Side-chain swaps in a nanobody against a Cro regulator

The target is the DNA-binding transcriptional regulator Cro from Rhizobacter sp. OV335: MRAMNYADILDHFGTQVAAAQALKINQSNLSDWKGRGSIPPLRQLELEALTAGKLKAGSECDKFRVPGHQAA

The starting binder is a nanobody, numbered sequentially rather than by an antibody scheme: EVQLVESGGGLVQAGGSLRLSCAASGFTLRRATTTWYRQAPGKEREWVAAIMPDGRPNYADSVKGRFTISRDNSKNTVYLQMNSLKPEDTAVYYCNVLRFLFGDFGIEYWGQGTQVTVSS

Modelled complex:
């Protein structure tokens, strides 16, 4: 399954402002994701939860982790 | 010394109920997003339900009306109440906890899973 991208986020929320409000972050974060061409793995997981699974986190986010492991 | 412990799985007949628990120590679930995933043998992991830091729940369409997610802050535990269970609900259920610390960086934990088996 393909990891979500910036366009998928806009399609779901309608605007960058709406997406930023749902995540409770600044629009500049979303602009950074657009420029980078990828959505941070932890944000993919958050967006999956916020959208009731309608946006899917990528497969790199599915790995089991030992307690205390951090993803950047 | 952060721990995330899932429990409450088991064998149940179709139509029955189970309550899964995801108990955390070493950090508070109140400020985290807690998500239940499930995975059946030979299938991809499926998103099931989540509870946001503010307490707002979300559910996959396949479980709406049957499952309820909740958080007890005094016990630092998230629950998944599963009613009207079907054989298709058979899977290992995993708890995921996500907390942002700075910008897009944070802490992610996964439990080891608890088996739910629903017999027909």
């Amino acid at each position: 399954m393909r990891a979500m991208n910036y366009a998928d986020i806009l399609d779901h929320f309608g605007t960058q402002v709406a997406a930023a409000q749902a995540l409770k972050i600044n629009q500049s974060n979303l602009s950074d994701w657009k420029g980078r061409g990828s959505i941070p793995p932890l944000r993919q997981l958050e967006l999956e939860a916020l959208t009731a699974g309608k946006l899917k986190a990528g497969s790199e986010c599915d790995k089991f982790r030992v307690p205390g492991h951090q993803a950047a | 010394e952060v721990q995330l412990v899932e429990s409450g799985g088991g064998l149940v007949q179709a139509g029955g109920s189970l309550r899964l628990s995801c108990a955390a120590s070493g950090f508070t679930l109140r400020r985290a997003t807690t998500t239940w995933y499930r995975q059946a043998p030979g299938k991809e992991r499926e998103w099931v339900a989540a509870i946001m830091p503010d307490g707002r729940p979300n559910y996959a369409d396949s479980v709406k009306g049957r499952f309820t997610i909740s958080r007890d802050n005094s016990k630092n535990t998230v629950y998944l109440q599963m009613n009207s269970l079907k054989p298709e609900d058979t899977a290992v259920y995993y708890c995921n906890v996500l907390r942002f610390l700075f910008g897009d960086f944070g802490i992610e934990y996964w439990g080891q899973g608890t088996q739910v088996t629903v017999s027909s």

The site centres on the target's helical stretch from Pro41 to Thr51, with neighbouring loops and the C-terminal tail. The binder's CDR3 lays Leu98 and Phe100 around target Leu42 and pairs Asp104 with target Arg43. CDR2 covers target Ala49 and Leu50, while framework Tyr37 and Trp47 meet target Glu48. All structures and binding effects here are computed, not measured. Each candidate is made from the best design so far, the parent.

With D104L and Y109E, the binder's predicted hold on the target is far weaker. Asp104 forms a salt bridge with target Arg43 and a hydrogen bond with Trp33, and leucine can do neither. Glu109 gives up the tyrosine's contact with target Gly68. The binder also shifts, and its Asp54 separates from target Lys24. The lost charge pairing is a plausible cause, though either swap could contribute.

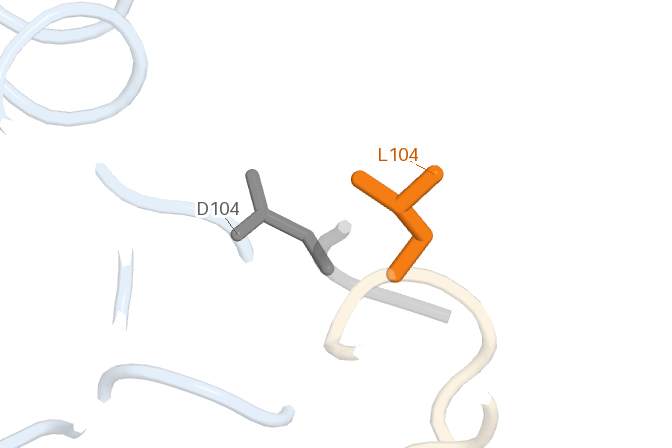
D104L, with the old binder laid onto the new pose and no target residue near enough to draw; close-ups show old side chains in gray, new ones in orange and target residues in blue. Only one of the repeated predictions is pictured each time, with dashes for its possible hydrogen bonds; the text counts only contacts that most of the models share.

The binder with T33I and F105S is predicted to outbind the parent. In CDR1, Thr33 only grazes target Ala49, whereas the larger isoleucine rests against Glu46. In CDR3, serine gives up the phenylalanine's contact with target Ala72. The gain may come from better packing on the helix, and it arrives despite losing the salt bridge from binder Asp54 to target Lys24. Both swaps are kept.

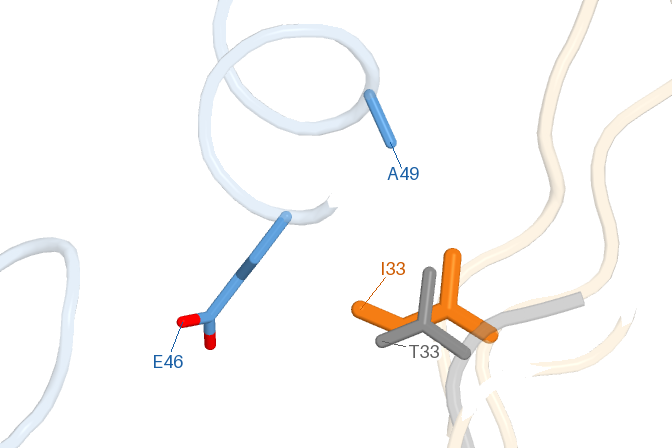
T33I beside target Glu46 and Ala49.

The M52F and E108A variant is a stronger binder than its parent in the model. Phe52 covers target Ala49 and Leu50 as methionine does, and its rigid ring may suit that nonpolar patch better. Ala108 loses the glutamate's packing against target Leu42, Leu45 and Phe64, but also removes a charge from greasy surroundings. Binder Glu44 picks up target Met1, while binder Ile33 and Ala50 ease off the helix. Both swaps carry forward, their contributions unseparated.

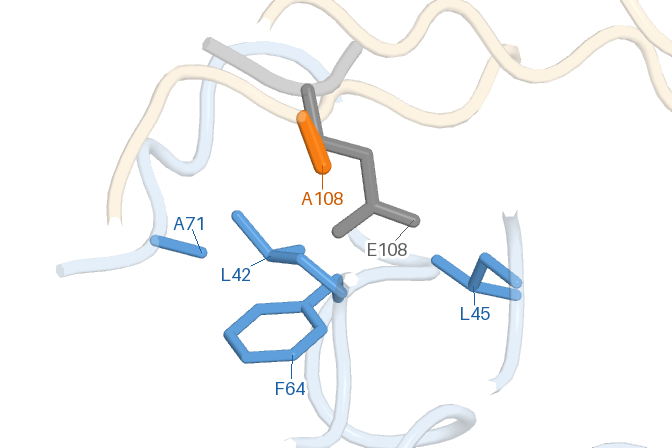
E108A with target Leu42, Leu45, Phe64 and Ala71.

The G103W and S105L candidate may well bind as tightly as the parent, by prediction. Trp103 keeps the backbone hydrogen bond to target Arg43 and adds contact with Asn29, while Leu105 hardly reaches the target. Binder Asp104 loses some packing and its hydrogen bond to target Trp33, so gains and losses may cancel. The parent stays.

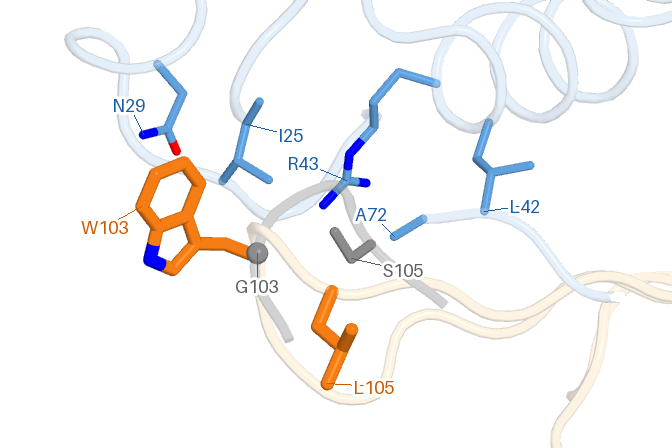
G103W and S105L with target Asn29, Leu42, Arg43 and Ala72.

With N96G, S105R and I107Y, all in CDR3, the computed hold is essentially unchanged. Tyr107 turns a glancing contact with target Gln70 into packing and a hydrogen bond, while positions 96 and 105 offer little before or after. Binder Gln112 gains target Pro67, but hydrogen bonds from binder Gln39 to target Arg65 and binder Asp104 to target Trp33 disappear. None of the swaps is kept.

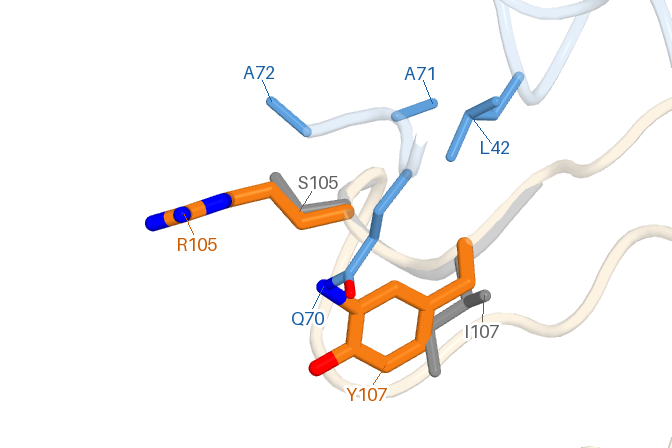
I107Y and S105R with target Leu42, Gln70, Ala71 and Ala72.

The binder with S105Y and I107N is expected to match the parent. Tyr105 lies against target Ala72, Asn107 only skims Leu42 and the target's tail, and binder Gln39 again lets go of target Arg65. Restoring a ring at 105 seems to buy little, and the parent stands.

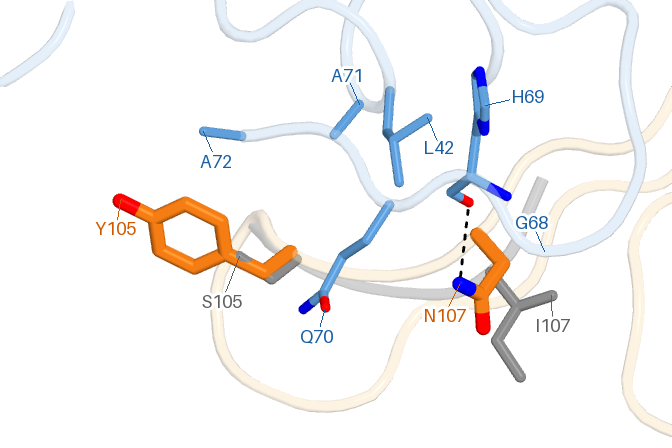
I107N and S105Y with target Leu42 and the stretch from Gly68 to Ala72.

The F100Y, G106S and Y109W variant is predicted to be a weaker binder than the parent. Phe100 spans target Leu42, Arg43 and Glu46; tyrosine hydrogen-bonds to Glu46 but no longer covers the other two. Ser106 gains contact with target Leu42, Trp109 keeps contact with target Gly68, and binder Asp104 loses its packing against Arg43. The hydroxyl may draw the ring out of its nonpolar seat, although replacing a flexible glycine could also strain the loop. The swaps are dropped.

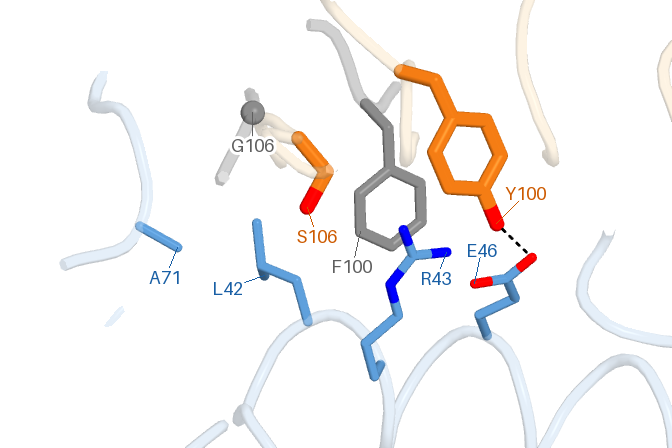
F100Y and G106S with target Leu42, Arg43 and Glu46.

The N58L and D104R candidate is modelled as binding less tightly than the parent. In CDR2, the Asn58 amide hydrogen-bonds to the backbone of target Ala49 and Leu50, whereas leucine retains only the contact with target Ala52. Arg104 finds no stable partner, as one might expect of a positive charge facing target Arg43. Binder Gly103 also loses its bond to that arginine. Both ends of the helix thus lose polar contacts, and neither swap is kept.

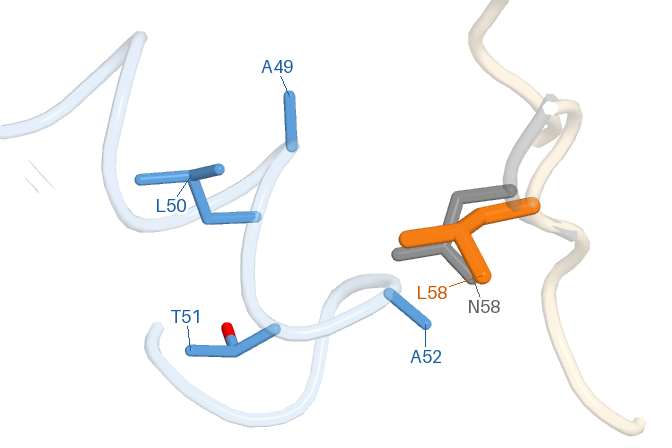
N58L with target Ala49, Leu50, Thr51 and Ala52.

With N58R, N96D and D104E, the predicted hold is weaker. Arg58 keeps the backbone bond to target Leu50 but loses the one to Ala49. Asp96 forms a salt bridge with target Arg65, and the binder shifts, bringing its Leu4 against target Gly68. Glu104, though still acidic, now only brushes target Arg43. The new contacts toward the tail apparently fail to repay those lost on the helix, so the parent remains.

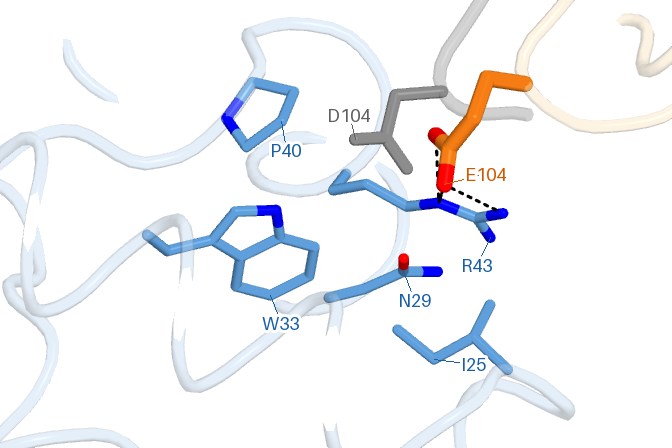
D104E with target Asn29, Trp33, Pro40 and Arg43.

The binder with N58Y and D104L underperforms the parent in the model. Tyr58 touches target Ala52 without the asparagine's backbone hydrogen bonds. Leu104 settles against target Asn29, leaving Arg43 and Trp33. Nonpolar contact seems a poor substitute for these polar interactions, though the cost cannot be divided between the swaps. Both are discarded.

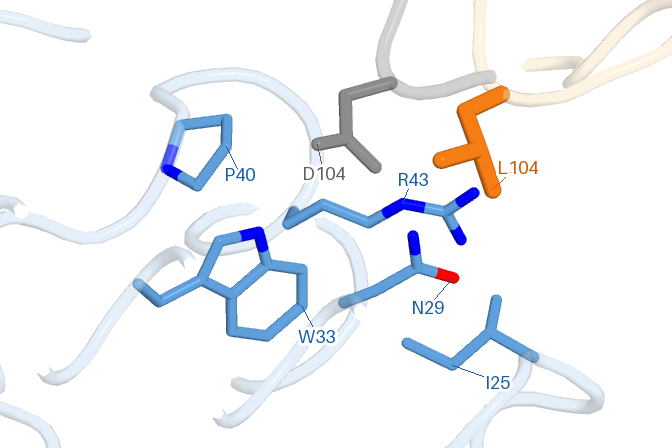
D104L with target Asn29, Trp33, Pro40 and Arg43.

The F100I, S105R and Y109N variant is about equal to the parent in predicted binding. Ile100 loses target Glu46 but still covers Leu42 and Arg43, the pair that tyrosine abandons, which suggests that this coverage matters more than aromaticity. Arg105 remains peripheral, and Asn109 trades contact with target Gly68 for a hydrogen bond to the backbone of target His69. The parent is retained.

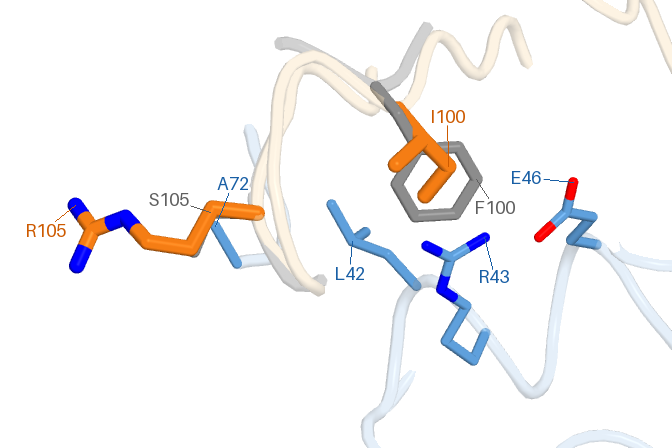
F100I and S105R with target Leu42, Arg43, Glu46 and Ala72.

By calculation, the L98F and G106D candidate may well bind as tightly as the parent. Phe98 covers target Leu42, Leu45 and Glu46 just as leucine does, so there appears to be room for a larger hydrophobe. Asp106 scarcely engages the target. Binder Gln39, Gly103 and Asp104 lose hydrogen bonds with no evident net cost. Neither swap is adopted.

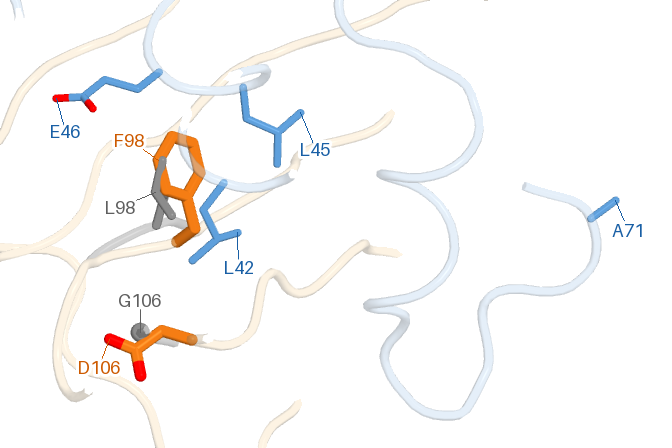
L98F and G106D with target Leu42, Leu45 and Glu46.

With A50L and Y59G in CDR2, the computed hold is far weaker. In the parent, Ala50 and Tyr59 lightly touch target Ala49 and Ala52, respectively. The variant cannot be placed reliably on the target, so contacts cannot explain the result. Leucine might crowd the helix, or glycine might destabilize the binder's own strand. The parent stays.

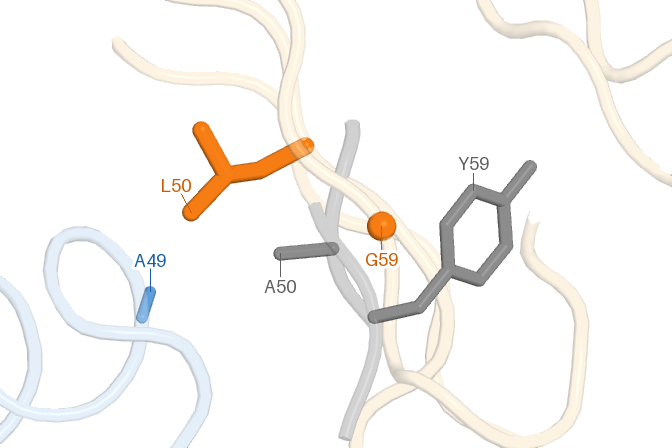
A50L and Y59G with target Ala49.

The binder with A50G and D104E is predicted to match the parent. Gly50 gives up only a faint contact with target Ala49. This time Glu104 keeps the salt bridge to target Arg43 and hydrogen-bonds to Asn29 in place of Trp33. Either acid seems acceptable, provided it actually pairs with the arginine. The swaps are not carried forward.

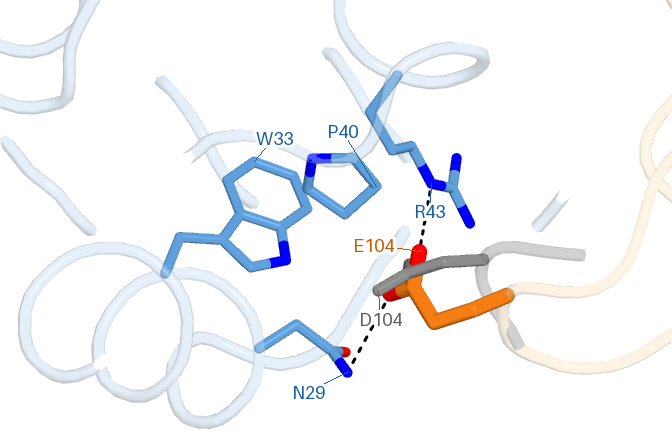
D104E with target Asn29, Trp33, Pro40 and Arg43.

The A32R, I107Y and A108W variant is predicted to be a stronger binder than the parent. Where alanine hardly reaches, Trp108 lies against target Pro41, Leu42, Leu45 and Cys61 and hydrogen-bonds to the Cys61 backbone. An indole suits such a spot, offering a broad nonpolar face and a hydrogen-bond donor. Binder Ala50 closes on target Ala49 again, while binder Gln39 and Tyr109 lose their contacts toward the tail. Arg32 has no lasting target contact and Tyr107 only grazes target Leu42, so tryptophan is the likeliest contributor, though it is not tested alone. All three swaps are kept.

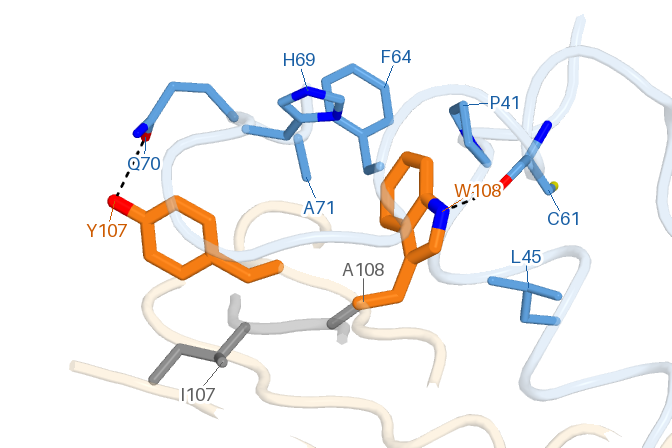
A108W and I107Y with target Pro41, Leu45, Cys61 and Phe64.

The L98P and Y107K candidate is expected to bind far less tightly than the parent. Pro98 keeps target Leu42 but loses Leu45 and Glu46, while Lys107 meets target Phe64. The binder shifts, pulling its Phe100 off target Leu42 and Arg43 and its Ala50 off target Ala49. Proline restricts the backbone and lacks an amide hydrogen, so it may distort the base of CDR3. Neither swap is kept.

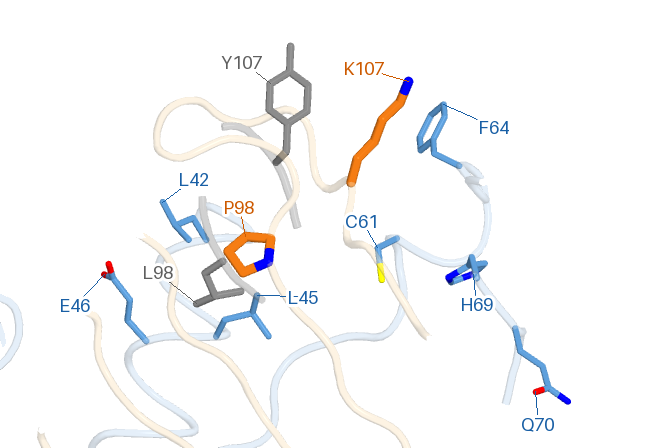
L98P and Y107K with target Leu42, Leu45, Glu46 and Phe64.

The best design carries A32R, T33I, M52F, F105S, I107Y and E108W, the last by way of alanine. It has a confidently modelled interface and is predicted to bind far better than the start.

Its sequence is: EVQLVESGGGLVQAGGSLRLSCAASGFTLRRRITTWYRQAPGKEREWVAAIFPDGRPNYADSVKGRFTISRDNSKNTVYLQMNSLKPEDTAVYYCNVLRFLFGDSGYWYWGQGTQVTVSS

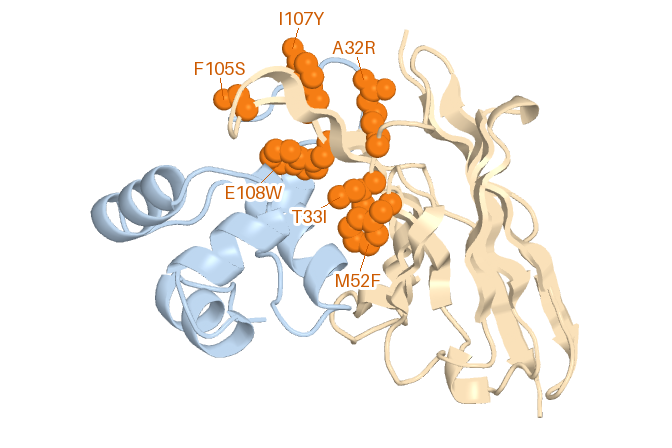
The whole final complex, with the target pale blue, the binder pale orange and side chains that differ from the start as orange spheres.

The predictions favor nonpolar cover along the target helix. That means leucine or phenylalanine at binder position 98, phenylalanine or isoleucine at 100, and tryptophan at 108, all gathered around target Leu42. Over target Ala49 and Leu50, they favor phenylalanine at binder position 52 beside a small residue at 50. Framework Tyr37, Trp47 and Trp110 also contact the target but are never varied.

The favored polar anchors are an acid at binder position 104 that reaches target Arg43 and, less certainly, Asn58 on the helix backbone, since position 58 only ever changes together with 104. Extra contacts from binder positions 105, 107 and 109 to the target's tail bring no clear predicted gain. Bearing in mind that every swap comes in company, the predictions argue against leucine or arginine at 104, tyrosine at 100, proline at 98, and bulk at 50 combined with glycine at 59.